# Reading a nanobody interface with a YdcH family protein

Target, a YdcH family protein from Thaumasiovibrio: MLGEKHDLVTDFPHFSERIAEMRQQNADFKEMSQQYDDLDKQIRVLELNDSPISDMAFNRLKKHRAHLKDRLYHMLTH

Starting nanobody: QVQLVESGGGLVQPGRSLRLSCAASGYTGRILEMAWYRQAPGKQRELVASIMLGGYTEYADSVKGRFTISRDNGKNTVYLQMNSLKPEDTAVYYCNVLAEMYWGQGTQVTVSS

Predicted complex (target, then binder):
Amino acid sequence: MLGEKHDLVTDFPHFSERIAEMRQQNADFKEMSQQYDDLDKQIRVLELNDSPISDMAFNRLKKHRAHLKDRLYHMLTH
Amino acid sequence: QVQLVESGGGLVQPGRSLRLSCAASGYTGRILEMAWYRQAPGKQRELVASIMLGGYTEYADSVKGRFTISRDNGKNTVYLQMNSLKPEDTAVYYCNVLAEMYWGQGTQVTVSS
Repeated sequence: MLGEKHDLVTDFPHFSERIAEMRQQNADFKEMSQQYDDLDKQIRVLELNDSPISDMAFNRLKKHRAHLKDRLYHMLTH
Repeated sequence: QVQLVESGGGLVQPGRSLRLSCAASGYTGRILEMAWYRQAPGKQRELVASIMLGGYTEYADSVKGRFTISRDNGKNTVYLQMNSLKPEDTAVYYCNVLAEMYWGQGTQVTVSS
């Protein structure tokens, strides 16, 4: 079973219209949001594959996803 | 099949620099995370540095300010610039992609006078 999706719209449902606007008008936001969605998909793919990765490596990927999310949130709320 | 080819190791004097390279081939998707680990004799393998596709990096405390990880996404190649090398940096350095899924065979770095 695929893990829960954590893309920007799912994580920030009250900002869905703002996210769509920012992706059209801000190239840096568009690029960063795409990298966030790609990272989320890859984390879910790694969970699905039963491949051995250490808890520390998996937590490192989740930490990077969280840092990117925080930067995107700052851009949404400034 | 994913293949990782490391290069750039060697014997150098303390205070000198080396640049490691690792080219990844055989993976058909985007390589989200690339990393360098090292293993010194009698010690466990440890993360040295990692870099994400978007350029976000992490470093072990022992190498911060001296080592720089970078990547060329067009070539699926990761680099480690190692400046101000110390004897305690002596180790086999391993290239890693996809969060410990694929490993290179390692390249020896020896820092000795």

The site is mostly helical. Nanobody R30 forms a salt bridge with target D38, while nanobody E33 and E58 pair with target R60 and K63, respectively. CDR2 lies against target H64, and CDR3 reaches the target loop around S51 to S54.

Numbering is sequential along each chain, and every change is to the nanobody. Each variant is compared with the parent sequence, the best design so far. All structures and binding effects here are computed, not measured.

## R30S/G54K

What happens if CDR1 loses a positive charge and CDR2 gains one?

Prediction: The variant scores below the parent sequence, which stays. No reliable pose emerges, so the loss of R30's salt bridge to target D38 is only a possible cause.

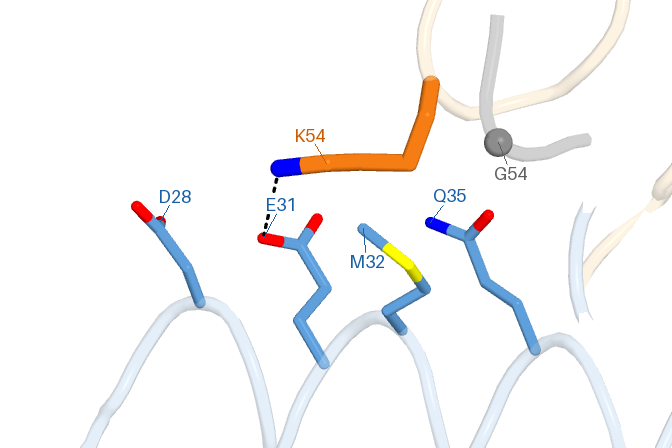
G54K near target D28, E31, M32 and Q35, with the old residue gray, the new orange and the target blue. Here and below, any dashes link polar atoms that lie close in one sampled model; only those that persist from model to model count as bonds in the text.

## R30H/E58T

Can histidine in CDR1 and threonine in CDR2 replace two charged residues?

Prediction: The pair is expected to reduce affinity and is dropped. Its placement is uncertain, but the replaced residues made salt bridges to target D38 and K63, and either could matter.

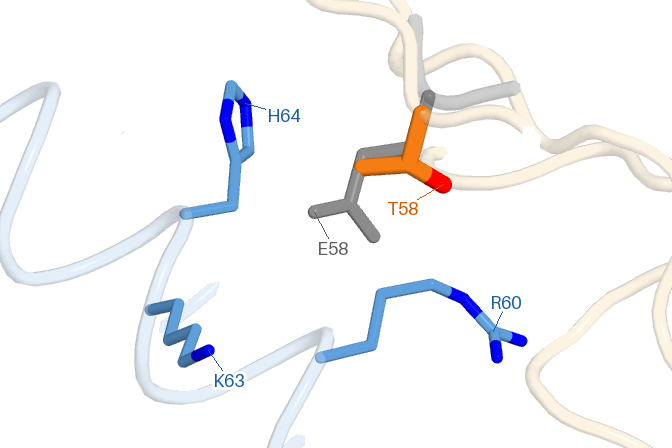
E58T beside target R60, K63 and H64.

## G54S/L98V

How does a serine in CDR2 fare with a shorter hydrophobic residue in CDR3?

Prediction: This variant outperforms in silico and becomes the parent sequence. The serine grazes target L68 as well as Q35, while valine, like leucine, only brushes target Q42. Nanobody L32 and M52 lose packing against target Q42 and L61, respectively. These contacts do not explain the gain.

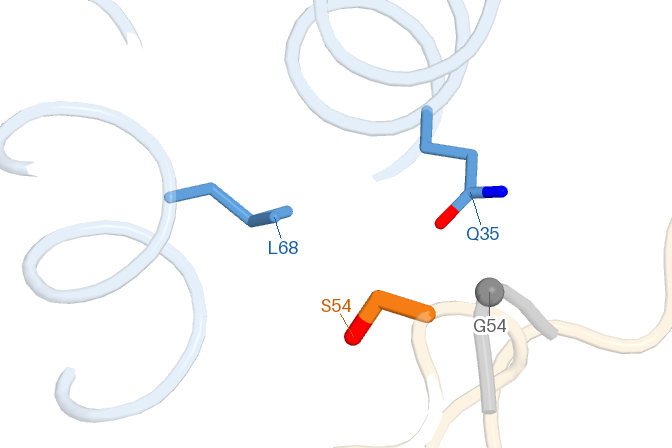
G54S with target Q35 and L68.

## M52F/M101L

What if methionines in CDR2 and CDR3 become phenylalanine and leucine?

Prediction: The changes are predicted to stabilize the complex, and both carry forward. M52 rested against target H64, whereas F52 also covers target R60 and L61. L101 skims target I53 where methionine had no lasting contact, and nanobody S50 stops packing against target R60. The broad ring may fill this surface better, though its contribution is not isolated.

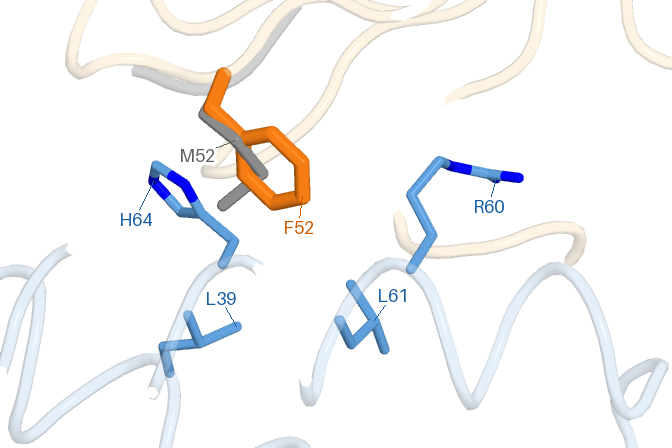
M52F among target L39, R60, L61 and H64.

## F52N/S54G

What follows from putting asparagine and glycine into CDR2?

Prediction: The variant scores far below the parent sequence and is set aside. It cannot be placed reliably. Plausibly, a small amide cannot replace the ring's packing, and glycine lacks the hydroxyl to hydrogen-bond with target H64.

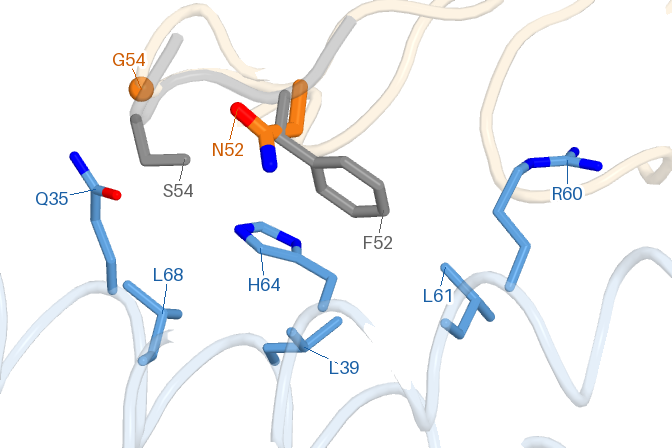
F52N/S54G with target Q35, R60, L61 and H64.

## R30L/V98L

How do leucines suit these CDR1 and CDR3 positions?

Prediction: They are inferior by the score and are not kept. In the parent sequence, R30 now bridges target E31 and D38 and leans on target Q34. Uncharged L30 merely grazes that aspartate. Position 98 still brushes target Q42, but may share the cost.

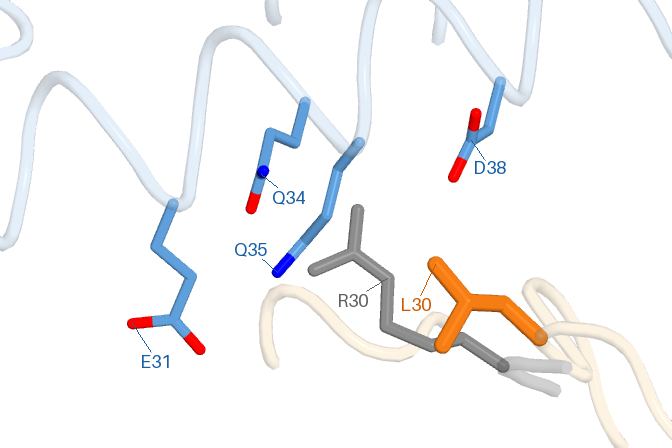
R30L facing target E31, Q34, Q35 and D38.

## R30S/S54Y

What if CDR1 takes a smaller side chain and CDR2 a larger one?

Prediction: Affinity is expected to fall sharply, so the parent sequence stands. S30 has no steady partner. Y54 keeps a hydrogen bond to target H64 and adds packing against target H67, L68 and R71, but the backbone bond to target Q35 disappears. The added surface apparently cannot offset the lost polar contacts.

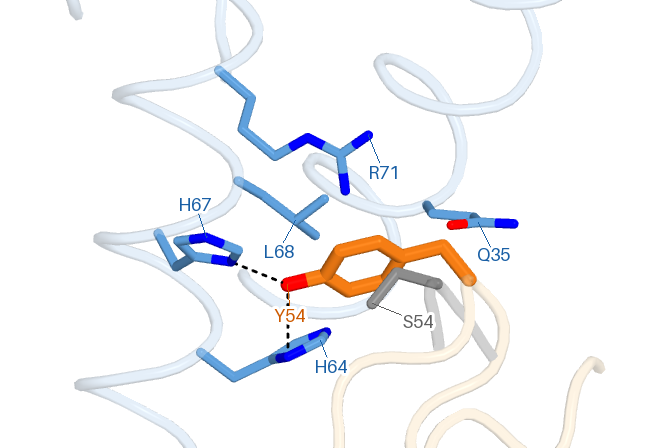
S54Y near target Q35, H64, H67, L68 and R71.

## F52Y/L53N

How does CDR2 respond when two neighbours become more polar?

Prediction: The variant underperforms heavily in silico and is discarded. No dependable pose is found. Tyrosine's hydroxyl might crowd the patch around target L61, or asparagine might forfeit leucine's packing against target Q35.

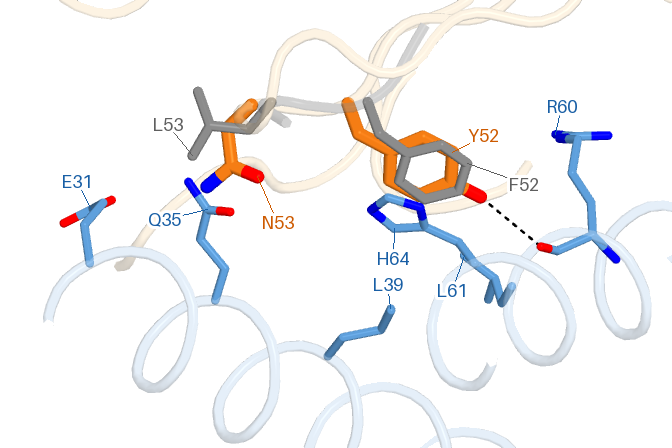
F52Y/L53N with target Q35, R60, L61 and H64.

## S50T/L53S

What do threonine and serine bring to these CDR2 positions?

Prediction: They are predicted to destabilize the complex greatly and are left behind. S50's hydrogen bond to target R60 fades to a glancing contact, and position 53 swaps packing against target Q35 for a backbone hydrogen bond. Either loss may outweigh nanobody L32's renewed contact with target Q42.

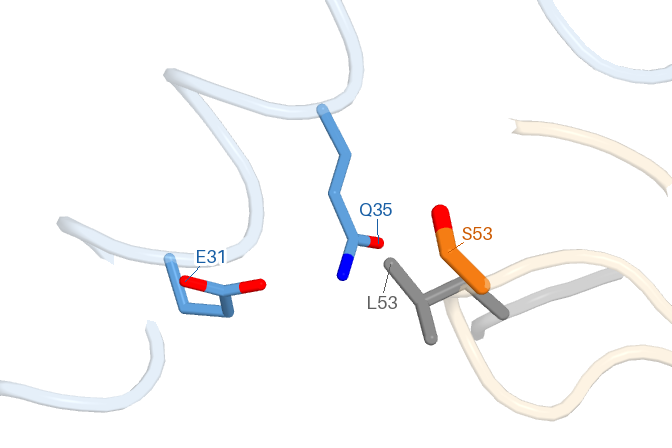
L53S beside target E31 and Q35.

## R30Y/V98T

How does an aromatic residue in CDR1 combine with threonine in CDR3?

Prediction: The combination is far inferior by the score and goes no further. Y30 lies against target D38 without arginine's salt bridges, a likely cost. T98 remains marginal at target Q42, and nanobody L101 gains contact with target P52.

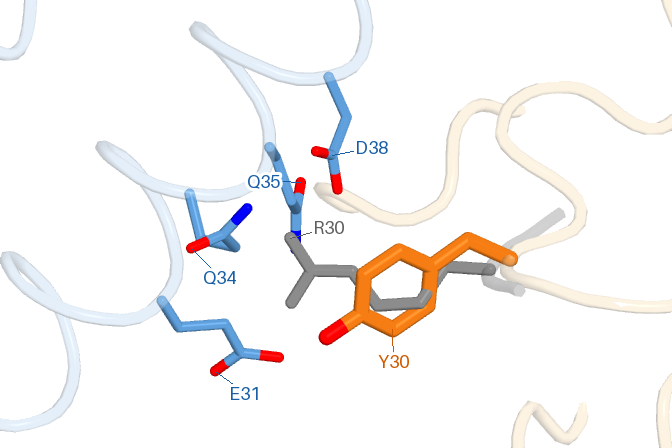
R30Y with target E31, Q34, Q35 and D38.

## R30Q/L32V

What comes of shortening two CDR1 side chains?

Prediction: Reduced affinity is expected, and the parent sequence remains. V32 preserves packing against target D38 and L39, but neutral Q30 makes no salt bridges, again suggesting that charge matters. Nanobody S54 also loses its backbone bond to target Q35, while nanobody E33 gains contact with target L61.

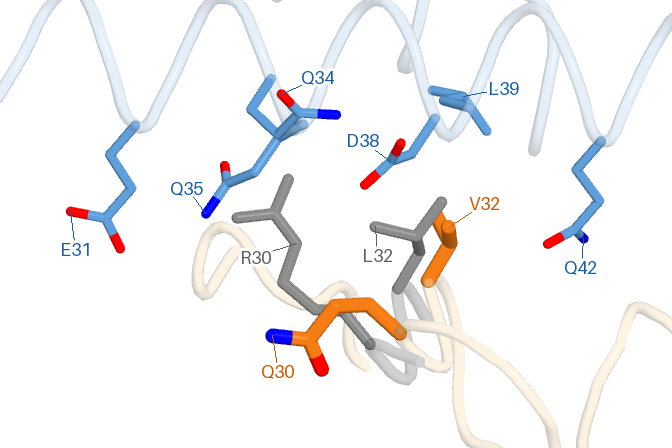
R30Q/L32V near target E31, D38, L39 and Q42.

## T28S/E33D

What if two CDR1 residues each lose a carbon but keep their functional groups?

Prediction: The pair is expected to enhance affinity and joins the parent sequence. D33 retains the salt bridge to target R60, adding a hydrogen bond to target Q42 and packing against target L61. Nanobody L32 regains target Q42, although nanobody E58 stops packing against target R60. The shorter acid seems to fit better. Position 28 has no steady contact either way, but an indirect effect remains possible.

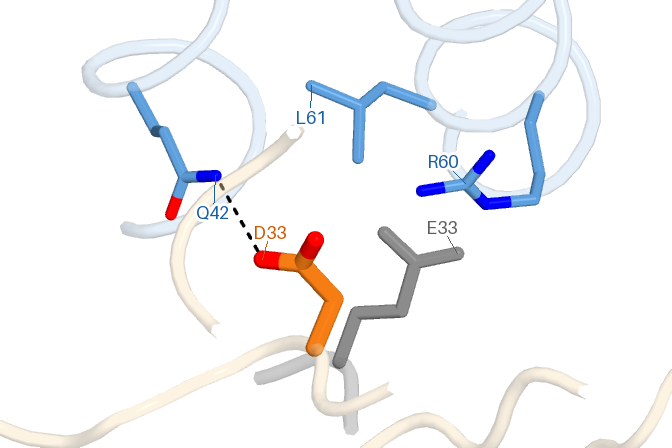
E33D among target Q42, R60 and L61.

## L53Q/L101R

Can glutamine and arginine stand in for leucines in CDR2 and CDR3?

Prediction: The variant underperforms in silico and is not retained. Q53 still rests on target Q35, but R101 abandons target L46 and I53, which leucine now covers. A charge probably suits that hydrophobic patch poorly. CDR1 also loses contacts with target Q42 and L61.

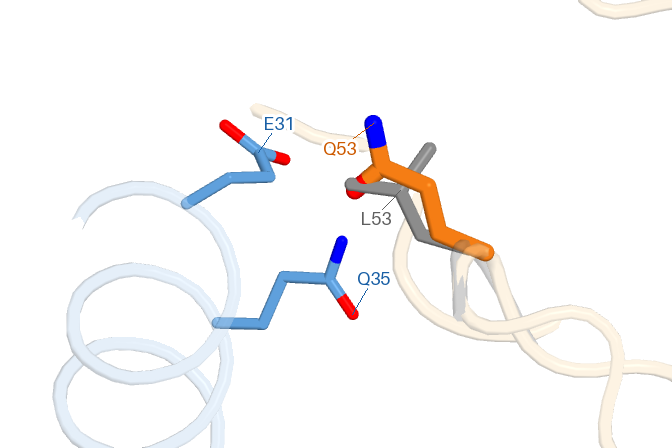
L53Q with target E31 and Q35.

## Y56N/L101D

What about asparagine in CDR2 together with an acid in CDR3?

Prediction: A large loss of affinity is expected, so neither stays. The pose is unresolved, but the changes remove a ring that lay against target H64 and a hydrophobic partner for target L46 and I53. Both could contribute.

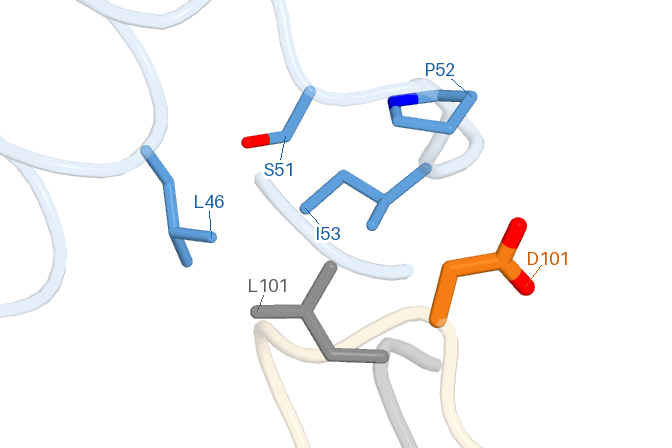
L101D overlaid on the parent pose, near target L46, S51, P52 and I53.

## L32W/E100L

How do tryptophan in CDR1 and leucine in CDR3 fare?

Prediction: They score far below the parent sequence and are rejected. Without a trustworthy pose, explanations are tentative. Tryptophan may be too bulky beside target D38, L39 and Q42, and leucine cannot reproduce E100's hydrogen bonds to target S54.

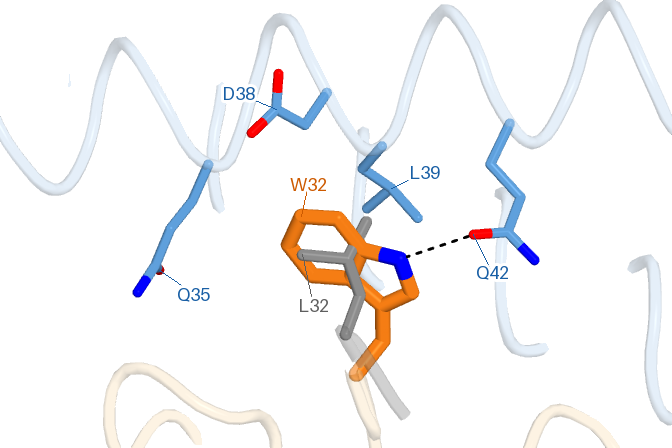
L32W beside target Q35, D38, L39 and Q42.

## D33Q/L53Q

What happens with a glutamine in both CDR1 and CDR2?

Prediction: Strong destabilization is predicted, leaving the parent sequence in place. Q53 maintains packing against target Q35, but Q33 only skims target R60 and L61, losing aspartate's salt bridge and hydrogen bond. Nanobody E58 also loses its bridge to target K63. Weaker charge pairing is a likely explanation.

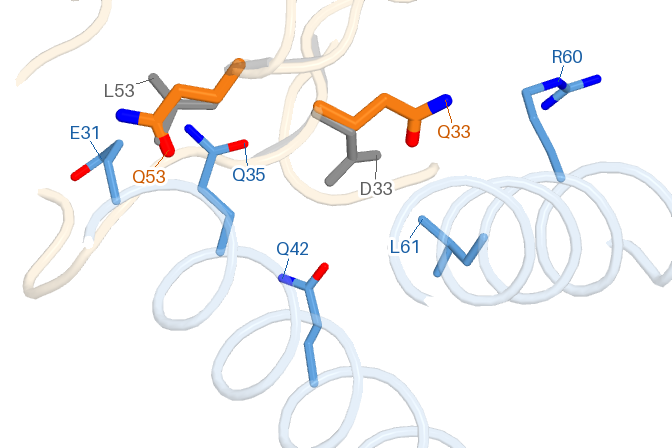
D33Q/L53Q with target Q35, Q42, R60 and L61.

## L32G/D33G

What do adjacent glycines do in CDR1?

Prediction: The variant is greatly inferior by the score and is dropped. Its binding geometry is uncertain. Glycines remove the side chains that met target D38, L39, Q42, R60 and L61, and may also loosen the loop.

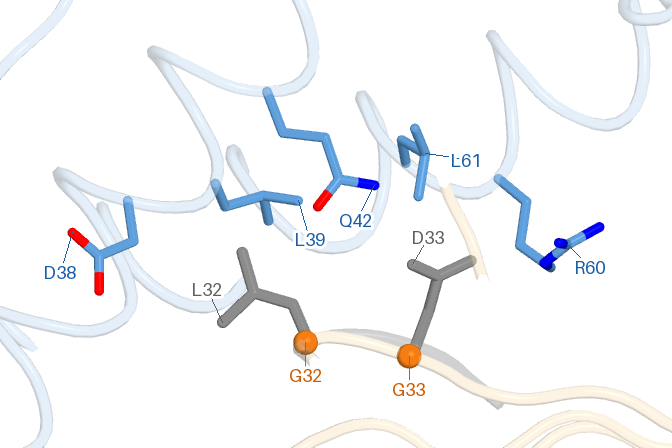
L32G/D33G overlaid on the parent pose, with target D38, L39, Q42, R60 and L61.

## R30G/S54G

What if one glycine goes into CDR1 and another into CDR2?

Prediction: The changes are expected to reduce affinity substantially and are not adopted. The salt bridges to target E31 and D38 vanish, as do the hydrogen bonds to target Q35 and H64. Nanobody D33 also loses packing against target L61. These losses probably add up.

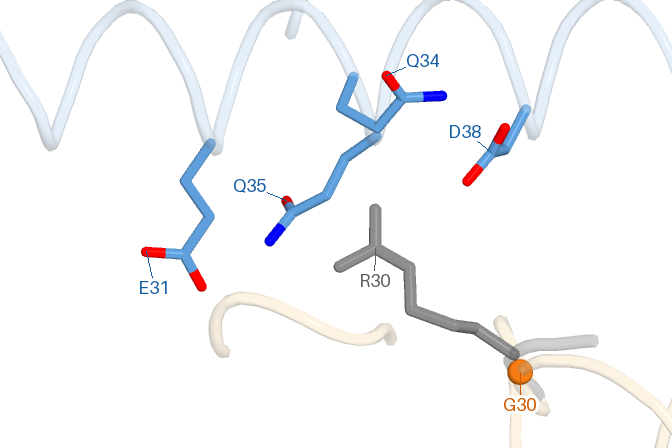
R30G near target E31, Q34, Q35 and D38.

## Y56Q/E100T

How do glutamine in CDR2 and threonine in CDR3 compare with a ring and an acid?

Prediction: They underperform by a wide margin in silico, and the parent sequence holds. No convincing pose results. Glutamine may cover target H64 less well, and threonine may be too short to reach target S54.

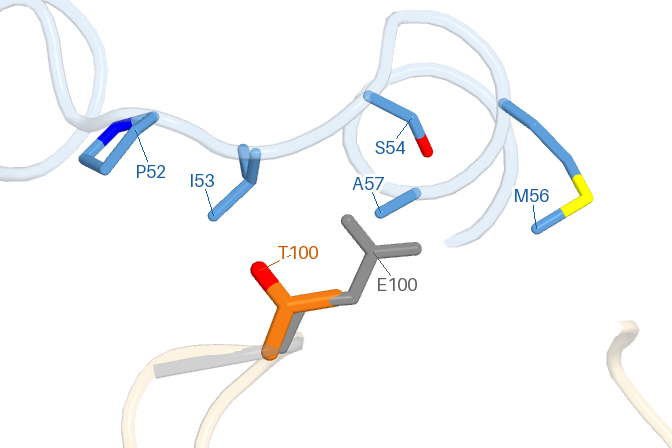
E100T overlaid on the parent pose, near target I53, S54 and A57.

## What this target asks of a binder

The best design carries T28S/E33D/M52F/G54S/L98V/M101L. It scores far above the start, and its interface is predicted with moderate confidence.

Final nanobody: QVQLVESGGGLVQPGRSLRLSCAASGYSGRILDMAWYRQAPGKQRELVASIFLSGYTEYADSVKGRFTISRDNGKNTVYLQMNSLKPEDTAVYYCNVVAELYWGQGTQVTVSS

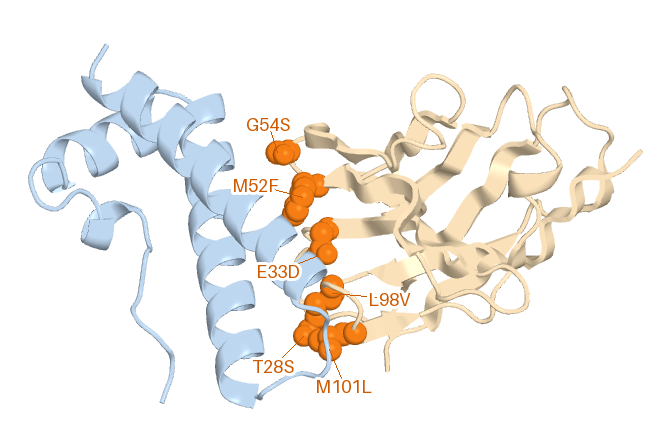
The final complex, with the target pale blue, the nanobody pale orange and side chains that differ from the start as orange spheres.

The predictions favor complementary charges: arginine at nanobody position 30 for target E31 and D38, a short acid at 33 for target R60, and glutamate at 58 for target K63. They also favor leucine at 32 against target L39, phenylalanine at 52 across target R60, L61 and H64, leucine at 53 against target Q35, tyrosine at 56 against target H64, and leucine at 101 against target L46 and I53. Hydrogen bonds complete the modelled interface, from nanobody S54 to target Q35 and H64, and from nanobody E100 to target S54.

The predictions disfavor variants that neutralize nanobody positions 30, 33 or 100, put a charge at 101, make 52, 53 or 56 more polar, or place glycine or tryptophan at 32. Because the changes come in pairs, each single-position preference remains an inference.